The target is UPF0102 protein Jden_0993 from Jonesia, and the binder is a 63-residue minibinder.
Target sequence: MTTRTYTLGQTGETYAAQWLQKRGYAILERNWRAAYPMRGEIDIIARDGATLVIVEVKTRTTQHCGHPSEAVTPRKLTQLRRLAAAWLTHAGVRPRELRFDVISVLAPSNRYATPTNEWHIDHLKDVRP
Starting binder, the first current lead: MDPEAARSGRAPFLFAFKADGLYRLVREHRGRFYLSVPTEDAERVRRISRAEAERLRRIYVPQ

Predicted starting complex, target first:
């Protein structure tokens, strides 16, 4: 039996997936990686009706600091598109559309006393360069 | 409801394939077709014809 400390990021990703499920998304993959030699991973692959949604989850612990940049960088978006193409090549599904989202999860300062399902989520749909 | 099916009478056009060691994505948007070649550091996108998109689908997407 492996005793493992769950990272804050792992906790945020799990909550993001649950949050999406409650809103009618079907979760297809978590932490998906293409076969060697492709590097990188997709945090969540989900289906919103006929749309395949590639979700990057960002978990943060700071109070709102006025930072506007919860969006992925152009380089990260290109990486996600490459990974999505790899997944689509092998998955046998034919979605109508492909969309890239960011979910920002704020873990409050008292997170050890606050149930995860009360953490704040910002869902940024259809991010573009 | 499916606005694209109601508007065009065709299924949406989206698929991916691997050729020459690179993954590629073909998609349709507002009647125009695009081929995307996202590499490790960059993405190249070019517009292609409907005929080219359909030819690629026949070659690379199983029936």
């Amino acid at each position: 039996m492996t005793t493992r400390t769950y990272t804050l990021g792992q906790t945020g990703e799990t909550y993001a997936a649950q949050w999406l499920q409650k809103r009618g998304y079907a979760i297809l993959e978590r932490n998906w990686r293409a076969a060697y030699p492709m590097r990188g991973e997709i945090d969540i692959i989900a289906r919103d009706g006929a749309t395949l949604v590639i979700v990057e989850v960002k978990t943060r612990t700071t109070q709102h600091c006025g930072h506007p940049s919860e969006a992925v960088t152009p380089r990260k978006l290109t990486q996600l598109r490459r990974l999505a193409a790899a997944w689509l090549t092998h998955a046998g599904v034919r979605p109508r559309e492909l969309r890239f989202d960011v979910i920002s999860v704020l873990a409050p300062s008292n997170r050890y006393a606050t149930p995860t399902n009360e953490w704040h989520i910002d869902h940024l749909k259809d991010v573009r360069p | 409801m499916d606005p694209e099916a109601a508007r065009s009478g065709r299924a949406p056009f989206l698929f991916a394939f691997k050729a020459d060691g690179l993954y590629r994505l073909v998609r349709e948007h507002r009647g125009r077709f695009y081929l995307s070649v996202p590499t490790e550091d960059a993405e190249r996108v070019r517009r292609i014809s409907r005929a080219e998109a359909e030819r690629l689908r026949r070659i690379y997407v199983p029936q």
Nothing here is measured: the structures are computed, and every effect on binding is a prediction.

Q: The first mutant carries p.Leu25Phe/p.Glu40His. Position 25 is on strand 2 of the binder and position 40 is in a loop. How does it compare with the current lead?

A: It is a much poorer predicted binder, so the starting design remains the current lead. There, the binder's Leu25 rests against the target's Leu98, while Glu40 makes only marginal contact with the target's Arg82. The mutant has no reliable predicted placement, so its new contacts cannot be read. The larger aromatic ring may fit poorly at position 25, but the pair does not show which substitution does the harm.

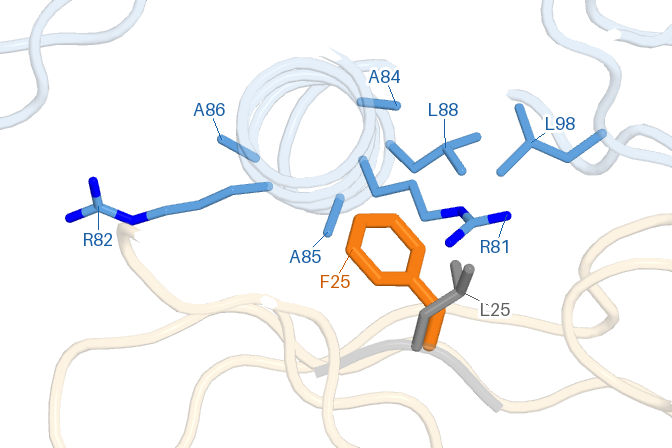
Close-up of p.Leu25Phe, with the old side chain gray, the new one orange and target residues blue, including Leu88 and Leu98. Only one of the repeated predictions is pictured each time, with dashes for its possible hydrogen bonds; the text counts only contacts that most of the models share.

Q: The next mutant is p.Pro38Gln/p.Glu43Tyr, with substitutions on strands 3 and 4. What is the predicted effect?

A: The pair is predicted to be strongly deleterious, and neither substitution is kept. In the current lead, the binder's Pro38 sits against the target's Arg81 and Arg82, and Glu43 forms a salt bridge with Arg81. The model cannot place the mutant dependably. Tyrosine has no negative charge to offer Arg81, which probably contributes, although the glutamine arrives at the same time and could share the blame.

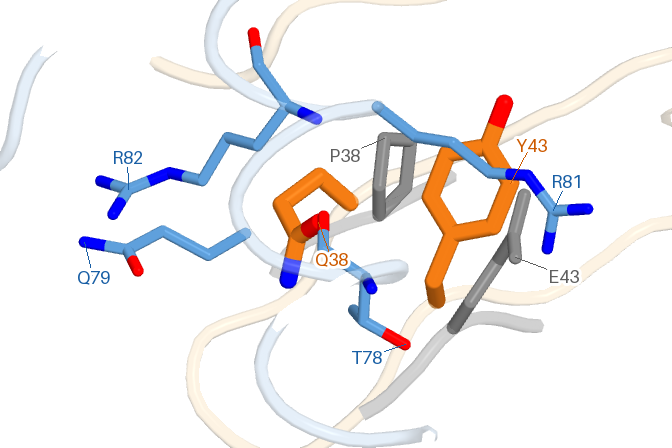
Close-up of p.Pro38Gln/p.Glu43Tyr, laid onto the current lead's pose, with the target's Thr78, Arg81 and Arg82 among the residues drawn.

Q: Now take p.Asp2Arg/p.Glu43Pro. Position 2 lies in a loop near the binder's start; position 43 is on strand 4. Does the mutant gain or lose?

A: It loses heavily: the mutant is predicted to bind far worse than the current lead, which stays unchanged. Both original residues are acidic and both pair with target arginines, Asp2 with Arg96 and Glu43 with Arg81. No trustworthy pose emerges for the mutant. The likely reason is charge, since the substitutions remove two negative side chains facing positive ones. How much each contributes is unknown.

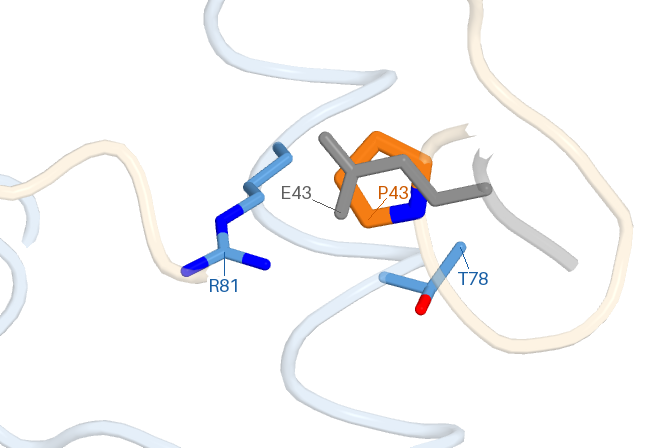
Close-up of p.Glu43Pro, laid onto the current lead's pose, with the target's Thr78 and Arg81.

Q: What if position 43 loses its side chain altogether, in p.Glu43Gly/p.Val61Ala? Position 61 is in a loop near the binder's end.

A: This mutant too is predicted to impair binding severely, and the current lead stands. Glu43 gives up its contact and salt bridge with the target's Arg81, because glycine has no side chain to replace them. Val61 makes only slight contact with the target's Arg94, so its trimming looks the less likely cause. That remains an inference, as the mutant's own interface is not predicted with confidence.

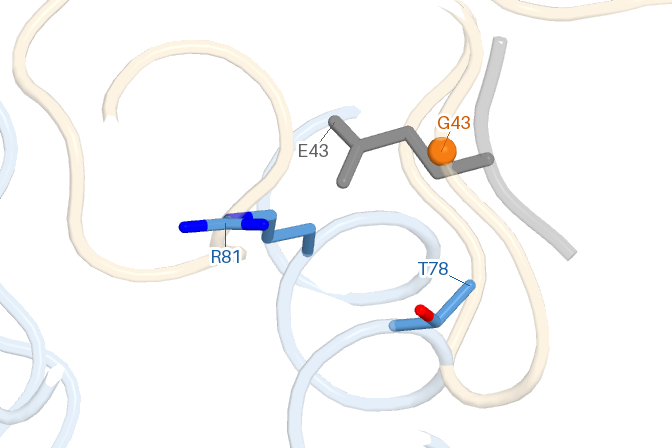
Close-up of p.Glu43Gly, laid onto the current lead's pose, with the target's Thr78 and Arg81.

Q: Glutamine is close to glutamate in size but uncharged. How does p.Glu43Gln/p.Val61Trp fare?

A: It is again a far poorer predicted binder, and nothing is carried forward. The salt bridge from Glu43 to the target's Arg81 cannot form with neutral glutamine, whose similar size suggests that charge matters here. The test is not clean, however: Val61, which only grazes the target's Arg94, becomes a bulky tryptophan in the same mutant. With no dependable pose, the two effects cannot be separated.

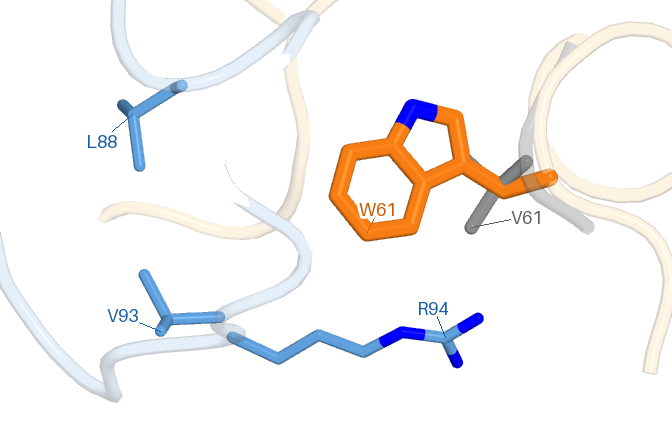
Close-up of p.Val61Trp, laid onto the current lead's pose, with the target's Leu88, Val93 and Arg94.

Q: The next mutant, p.Leu14Ala/p.Glu40Lys, shortens a side chain on strand 1 and reverses a charge in a loop. What is predicted?

A: A large loss, so the current lead is retained. The binder's Leu14 lies against the target's Pro95, Glu97 and Leu98, and alanine offers much less nonpolar surface for them. Glu40 has only a light contact with the target's Arg82, though lysine would bring a like charge towards it. The mutant's position on the target is uncertain, and either substitution could be responsible.

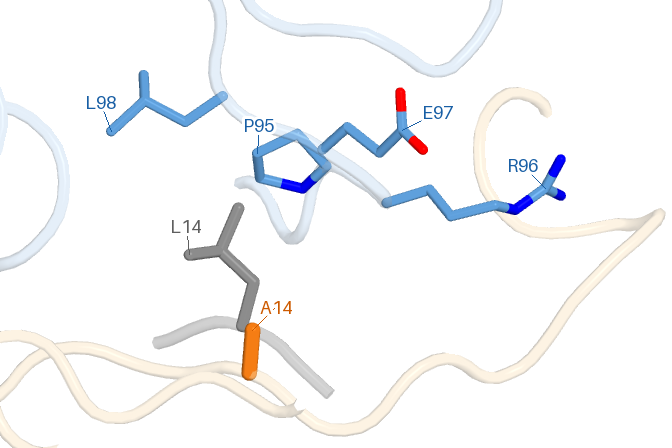
Close-up of p.Leu14Ala, laid onto the current lead's pose, with the target's Pro95, Glu97 and Leu98 among the residues drawn.

Q: Consider p.Pro12Arg/p.Pro38Phe, which replaces prolines on strands 1 and 3. Is the mutant better or worse?

A: It is a far better predicted binder and becomes the current lead, with both substitutions carried forward. Phe38 keeps Pro38's contacts with the target's Arg81 and Arg82 and adds Ala85, probably because the aromatic ring is larger. Arg12 still lies against Arg96, as Pro12 did. The pose also shifts: the binder's Phe13 gains Leu88 and Pro95, while Asp2 loses its salt bridge with Arg96 and Leu14 leaves Pro95 and Glu97. The gain therefore belongs to the pair and the new pose, not to one substitution.

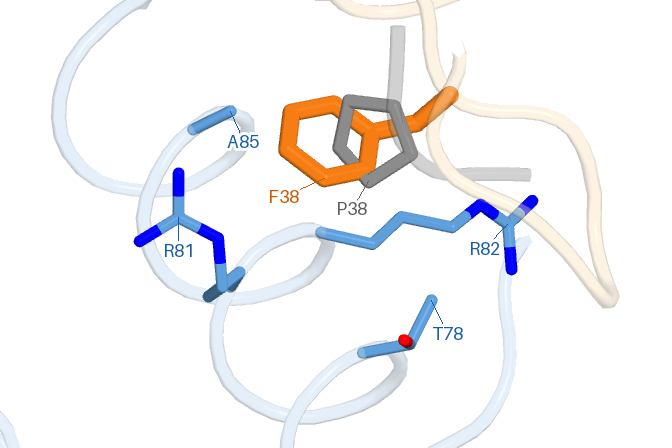
Close-up of p.Pro38Phe, with the target's Thr78, Arg81, Arg82 and Ala85.

Q: On this new lead, p.Lys18Leu/p.Ala42Val makes two positions more nonpolar, on strands 1 and 4. Does it matter?

A: The mutant is predicted to be neutral, and the current lead is kept. Position 18 has a marginal contact with the target's Thr89 before and after, and position 42 has an equally slight one with Thr78. The binder's Arg7 now comes near the target's Arg81, a like-charge approach, without a visible cost. Residues at the margin of the interface probably have little influence.

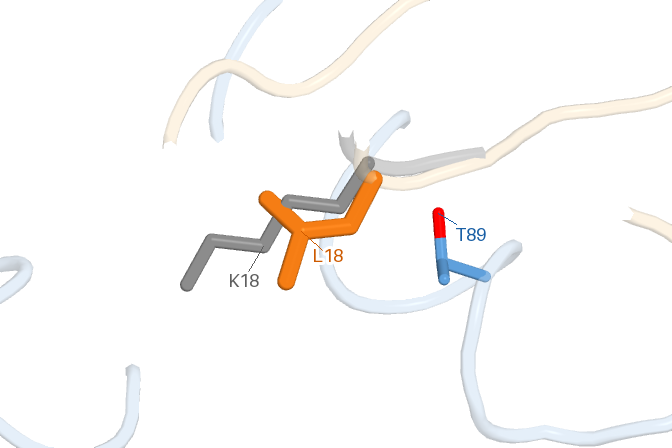
Close-up of p.Lys18Leu, with the target's Thr89.

Q: p.Leu14Ile/p.Ala16Ile puts two branched side chains on strand 1. Are these conservative substitutions tolerated?

A: They are not: together they are predicted to be strongly deleterious, and the current lead stays. Leu14 now has only a slight contact with the target's Arg94, whereas Ala16 rests on Leu88. Isoleucine is bulkier than alanine, so crowding at position 16 is a plausible reason. The mutant has no well-defined pose to confirm it, and the contribution of position 14 is unresolved.

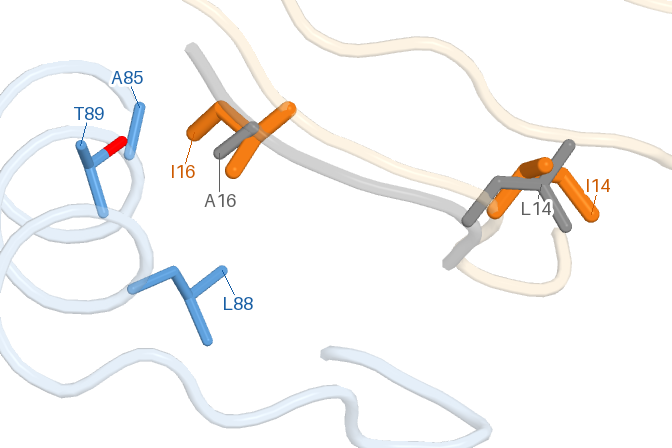
Close-up of p.Ala16Ile/p.Leu14Ile, laid onto the current lead's pose, with the target's Ala85, Leu88 and Thr89.

Q: What does p.Phe17Asn/p.Ala42Tyr do, with one substitution on strand 1 and one on strand 4?

A: It is predicted to impair binding greatly, so neither substitution is adopted. The binder's Phe17 makes a hydrogen bond to the target's Thr89 through its backbone, and Ala42 touches Thr78 only lightly. Since a backbone bond does not depend directly on the side chain, the listed contacts do not explain the loss. The mutant is not placed confidently, and the pair leaves the cause open.

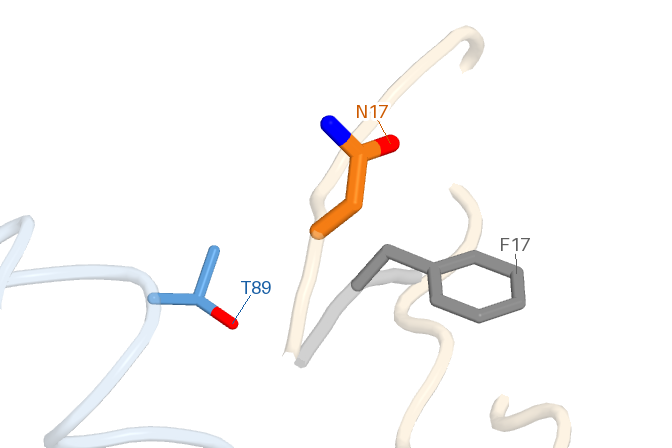
Close-up of p.Phe17Asn, laid onto the current lead's pose, with the target's Thr89.

Q: Next comes p.Phe13Val/p.Arg24Asn, on strands 1 and 2. How does it compare?

A: The mutant is a poorer predicted binder, by a plain margin, and the current lead holds. Phe13 covers the target's Leu88, Pro95 and Leu98; Val13 keeps only Leu98, along with the backbone-to-backbone hydrogen bond to Arg96. Position 24 has the same faint contact with Ala85 in both. The smaller side chain at position 13 is thus the likelier reason, though the two substitutions are not tested apart.

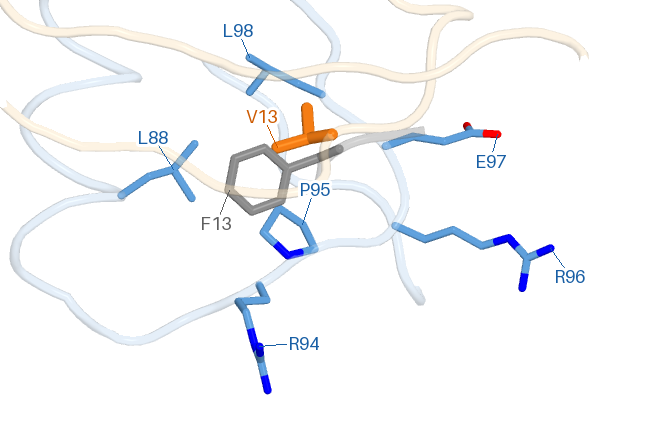
Close-up of p.Phe13Val, with the target's Leu88, Pro95, Arg96 and Leu98 among the residues drawn.

Q: p.Arg10Lys/p.Arg12Tyr changes a loop residue and a strand 1 residue. What happens to predicted binding?

A: Hardly anything: the mutant is predicted to be neutral, and the current lead is unchanged. Arg10 has a salt bridge with the target's Asp126 but also lies near the like-charged Arg128; Lys10 only skims Glu97 and Arg128. Tyr12 retains Arg12's contact with Arg96 and adds Glu97, while the binder's Phe13 gains Arg94. These gains may offset the lost salt bridge.

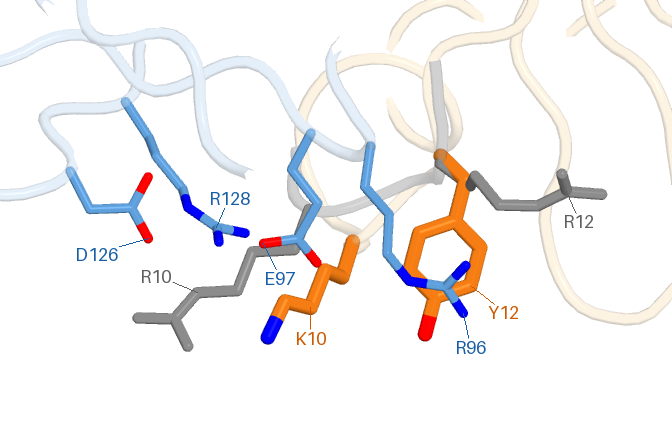
Close-up of p.Arg10Lys/p.Arg12Tyr, with the target's Arg96, Glu97, Asp126 and Arg128.

Q: Now p.Gly9Ser/p.Arg27Gln introduces two polar, uncharged side chains, one in a loop and one on strand 2. Better or worse?

A: The mutant is a better predicted binder and becomes the current lead, so both substitutions are carried forward. Gly9 barely reaches the target's Leu98, while Ser9 hydrogen-bonds to Asp126. Arg27 sits near the like-charged Arg81, and Gln27 hydrogen-bonds to it instead. Exchanging a probable repulsion for a polar contact suits this site, although the credit belongs to the pair. Ala6 also gains a backbone hydrogen bond to Arg81, and Phe13 a contact with Arg94.

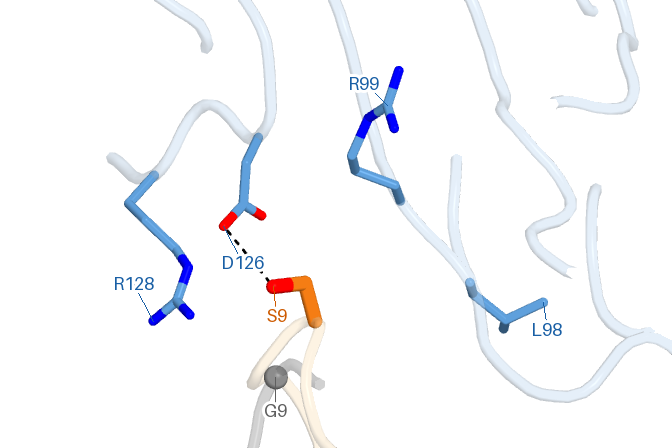
Close-up of p.Gly9Ser, with the target's Leu98, Arg99, Asp126 and Arg128.

Q: Arg7, on helix 1 of the binder, lies close to the target's Arg81. What does p.Arg7His/p.Arg24Ala achieve?

A: It is predicted to be neutral, and the current lead remains in place. His7 keeps the contact with Arg81 and replaces the like-charge approach with a hydrogen bond, and the binder's Ser36 gains another to the same arginine. Ala24 touches the target's Ala85 as lightly as Arg24 does. Why the extra hydrogen bonds bring no predicted gain is not clear from the contacts.

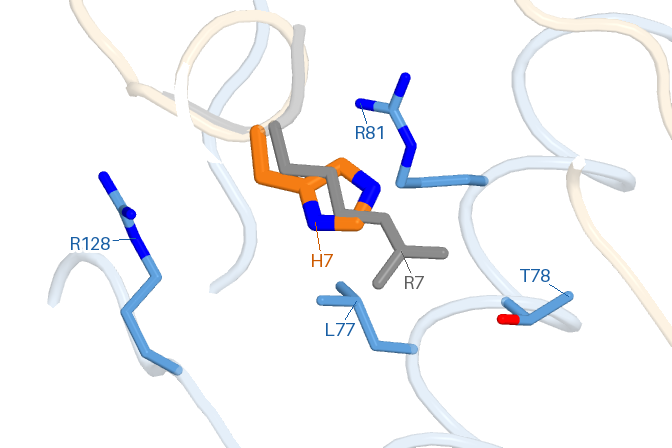
Close-up of p.Arg7His, with the target's Leu77, Thr78, Arg81 and Arg128.

Q: p.Lys18Glu/p.Ala42Gly returns to two positions already varied. Does reversing the charge at position 18 alter the outcome?

A: No real change is expected; the mutant ranks level with the current lead, which is kept. Glu18 and Gly42 have the same slight contacts, with the target's Thr89 and Thr78, as the residues they replace. Ser36 gains a hydrogen bond to Arg81, but Thr39 loses its backbone hydrogen bond to Arg82. These may roughly cancel.

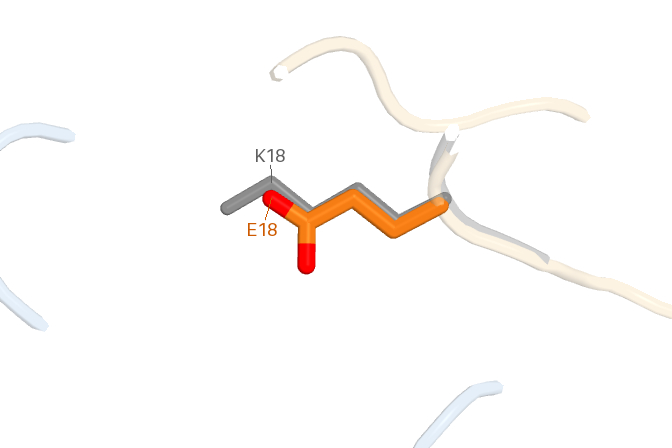
Close-up of p.Lys18Glu, with no target residue close enough to be drawn.

Q: p.Arg7Asp/p.Phe38Glu places two acidic residues near the target's arginines. Does the added negative charge help?

A: The mutant is predicted to be strongly deleterious, and the current lead stays. Arg7 lies against Arg81 despite their like charges, while Phe38 covers Arg81, Arg82 and Ala85. Glutamate lacks the aromatic surface of Phe38, which may outweigh any attraction to the arginines. No reliable pose is available, and the share due to Arg7 is unknown.

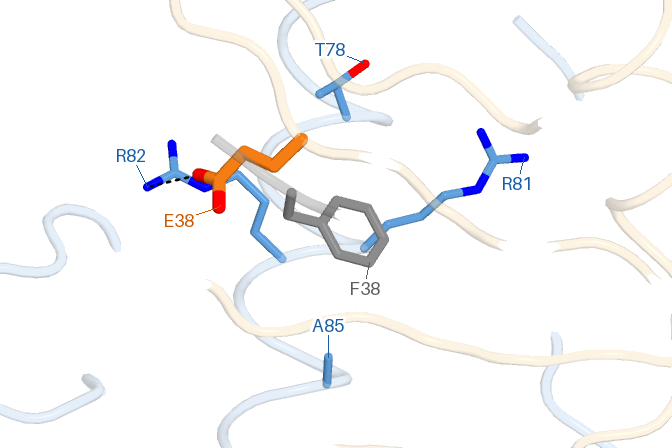
Close-up of p.Phe38Glu, laid onto the current lead's pose, with the target's Thr78, Arg81, Arg82 and Ala85.

The best predicted design is the current lead at this point, the starting binder with p.Gly9Ser/p.Pro12Arg/p.Arg27Gln/p.Pro38Phe: MDPEAARSSRARFLFAFKADGLYRLVQEHRGRFYLSVFTEDAERVRRISRAEAERLRRIYVPQ

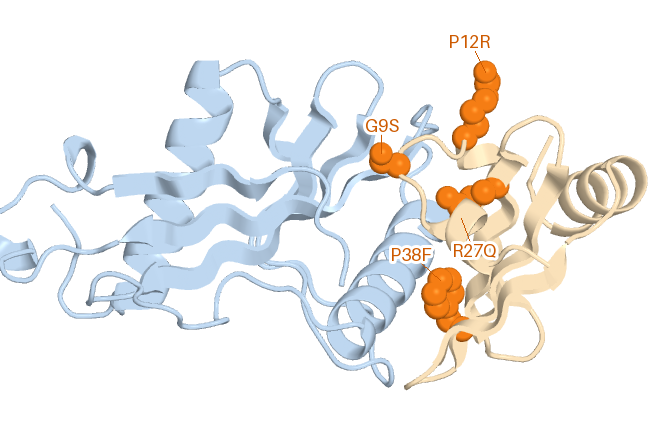
The whole final complex, with the target pale blue, the binder pale orange, and the side chains that differ from the start as orange spheres.

What does this target want from a binder? The predictions favor an acid at position 43 to pair with the target's Arg81: tyrosine, proline, glycine and glutamine all accompany large predicted losses, though always beside a second substitution. Asp41, never varied, forms a similar salt bridge with Arg75. Position 38 favors a broad nonpolar side chain, with phenylalanine in the best design and glutamine and glutamate in poor ones. Phenylalanine at position 13 also appears useful against Leu88, Arg94 and Pro95. At position 16, small alanine is the safer choice beside Ala85 and Leu88.

Polar, uncharged side chains suit positions 9 and 27, near Asp126 and Arg81. Position 12 accepts arginine or tyrosine, and positions 18 and 42 tolerate several small changes, although tyrosine at 42 occurs in a poor pair. What to avoid is losing the acid at 43, trading nonpolar cover at 38 for polarity, and assuming that more negative charge near the arginines always helps. Because substitutions come in pairs, these lessons remain predictions to be tested one position at a time.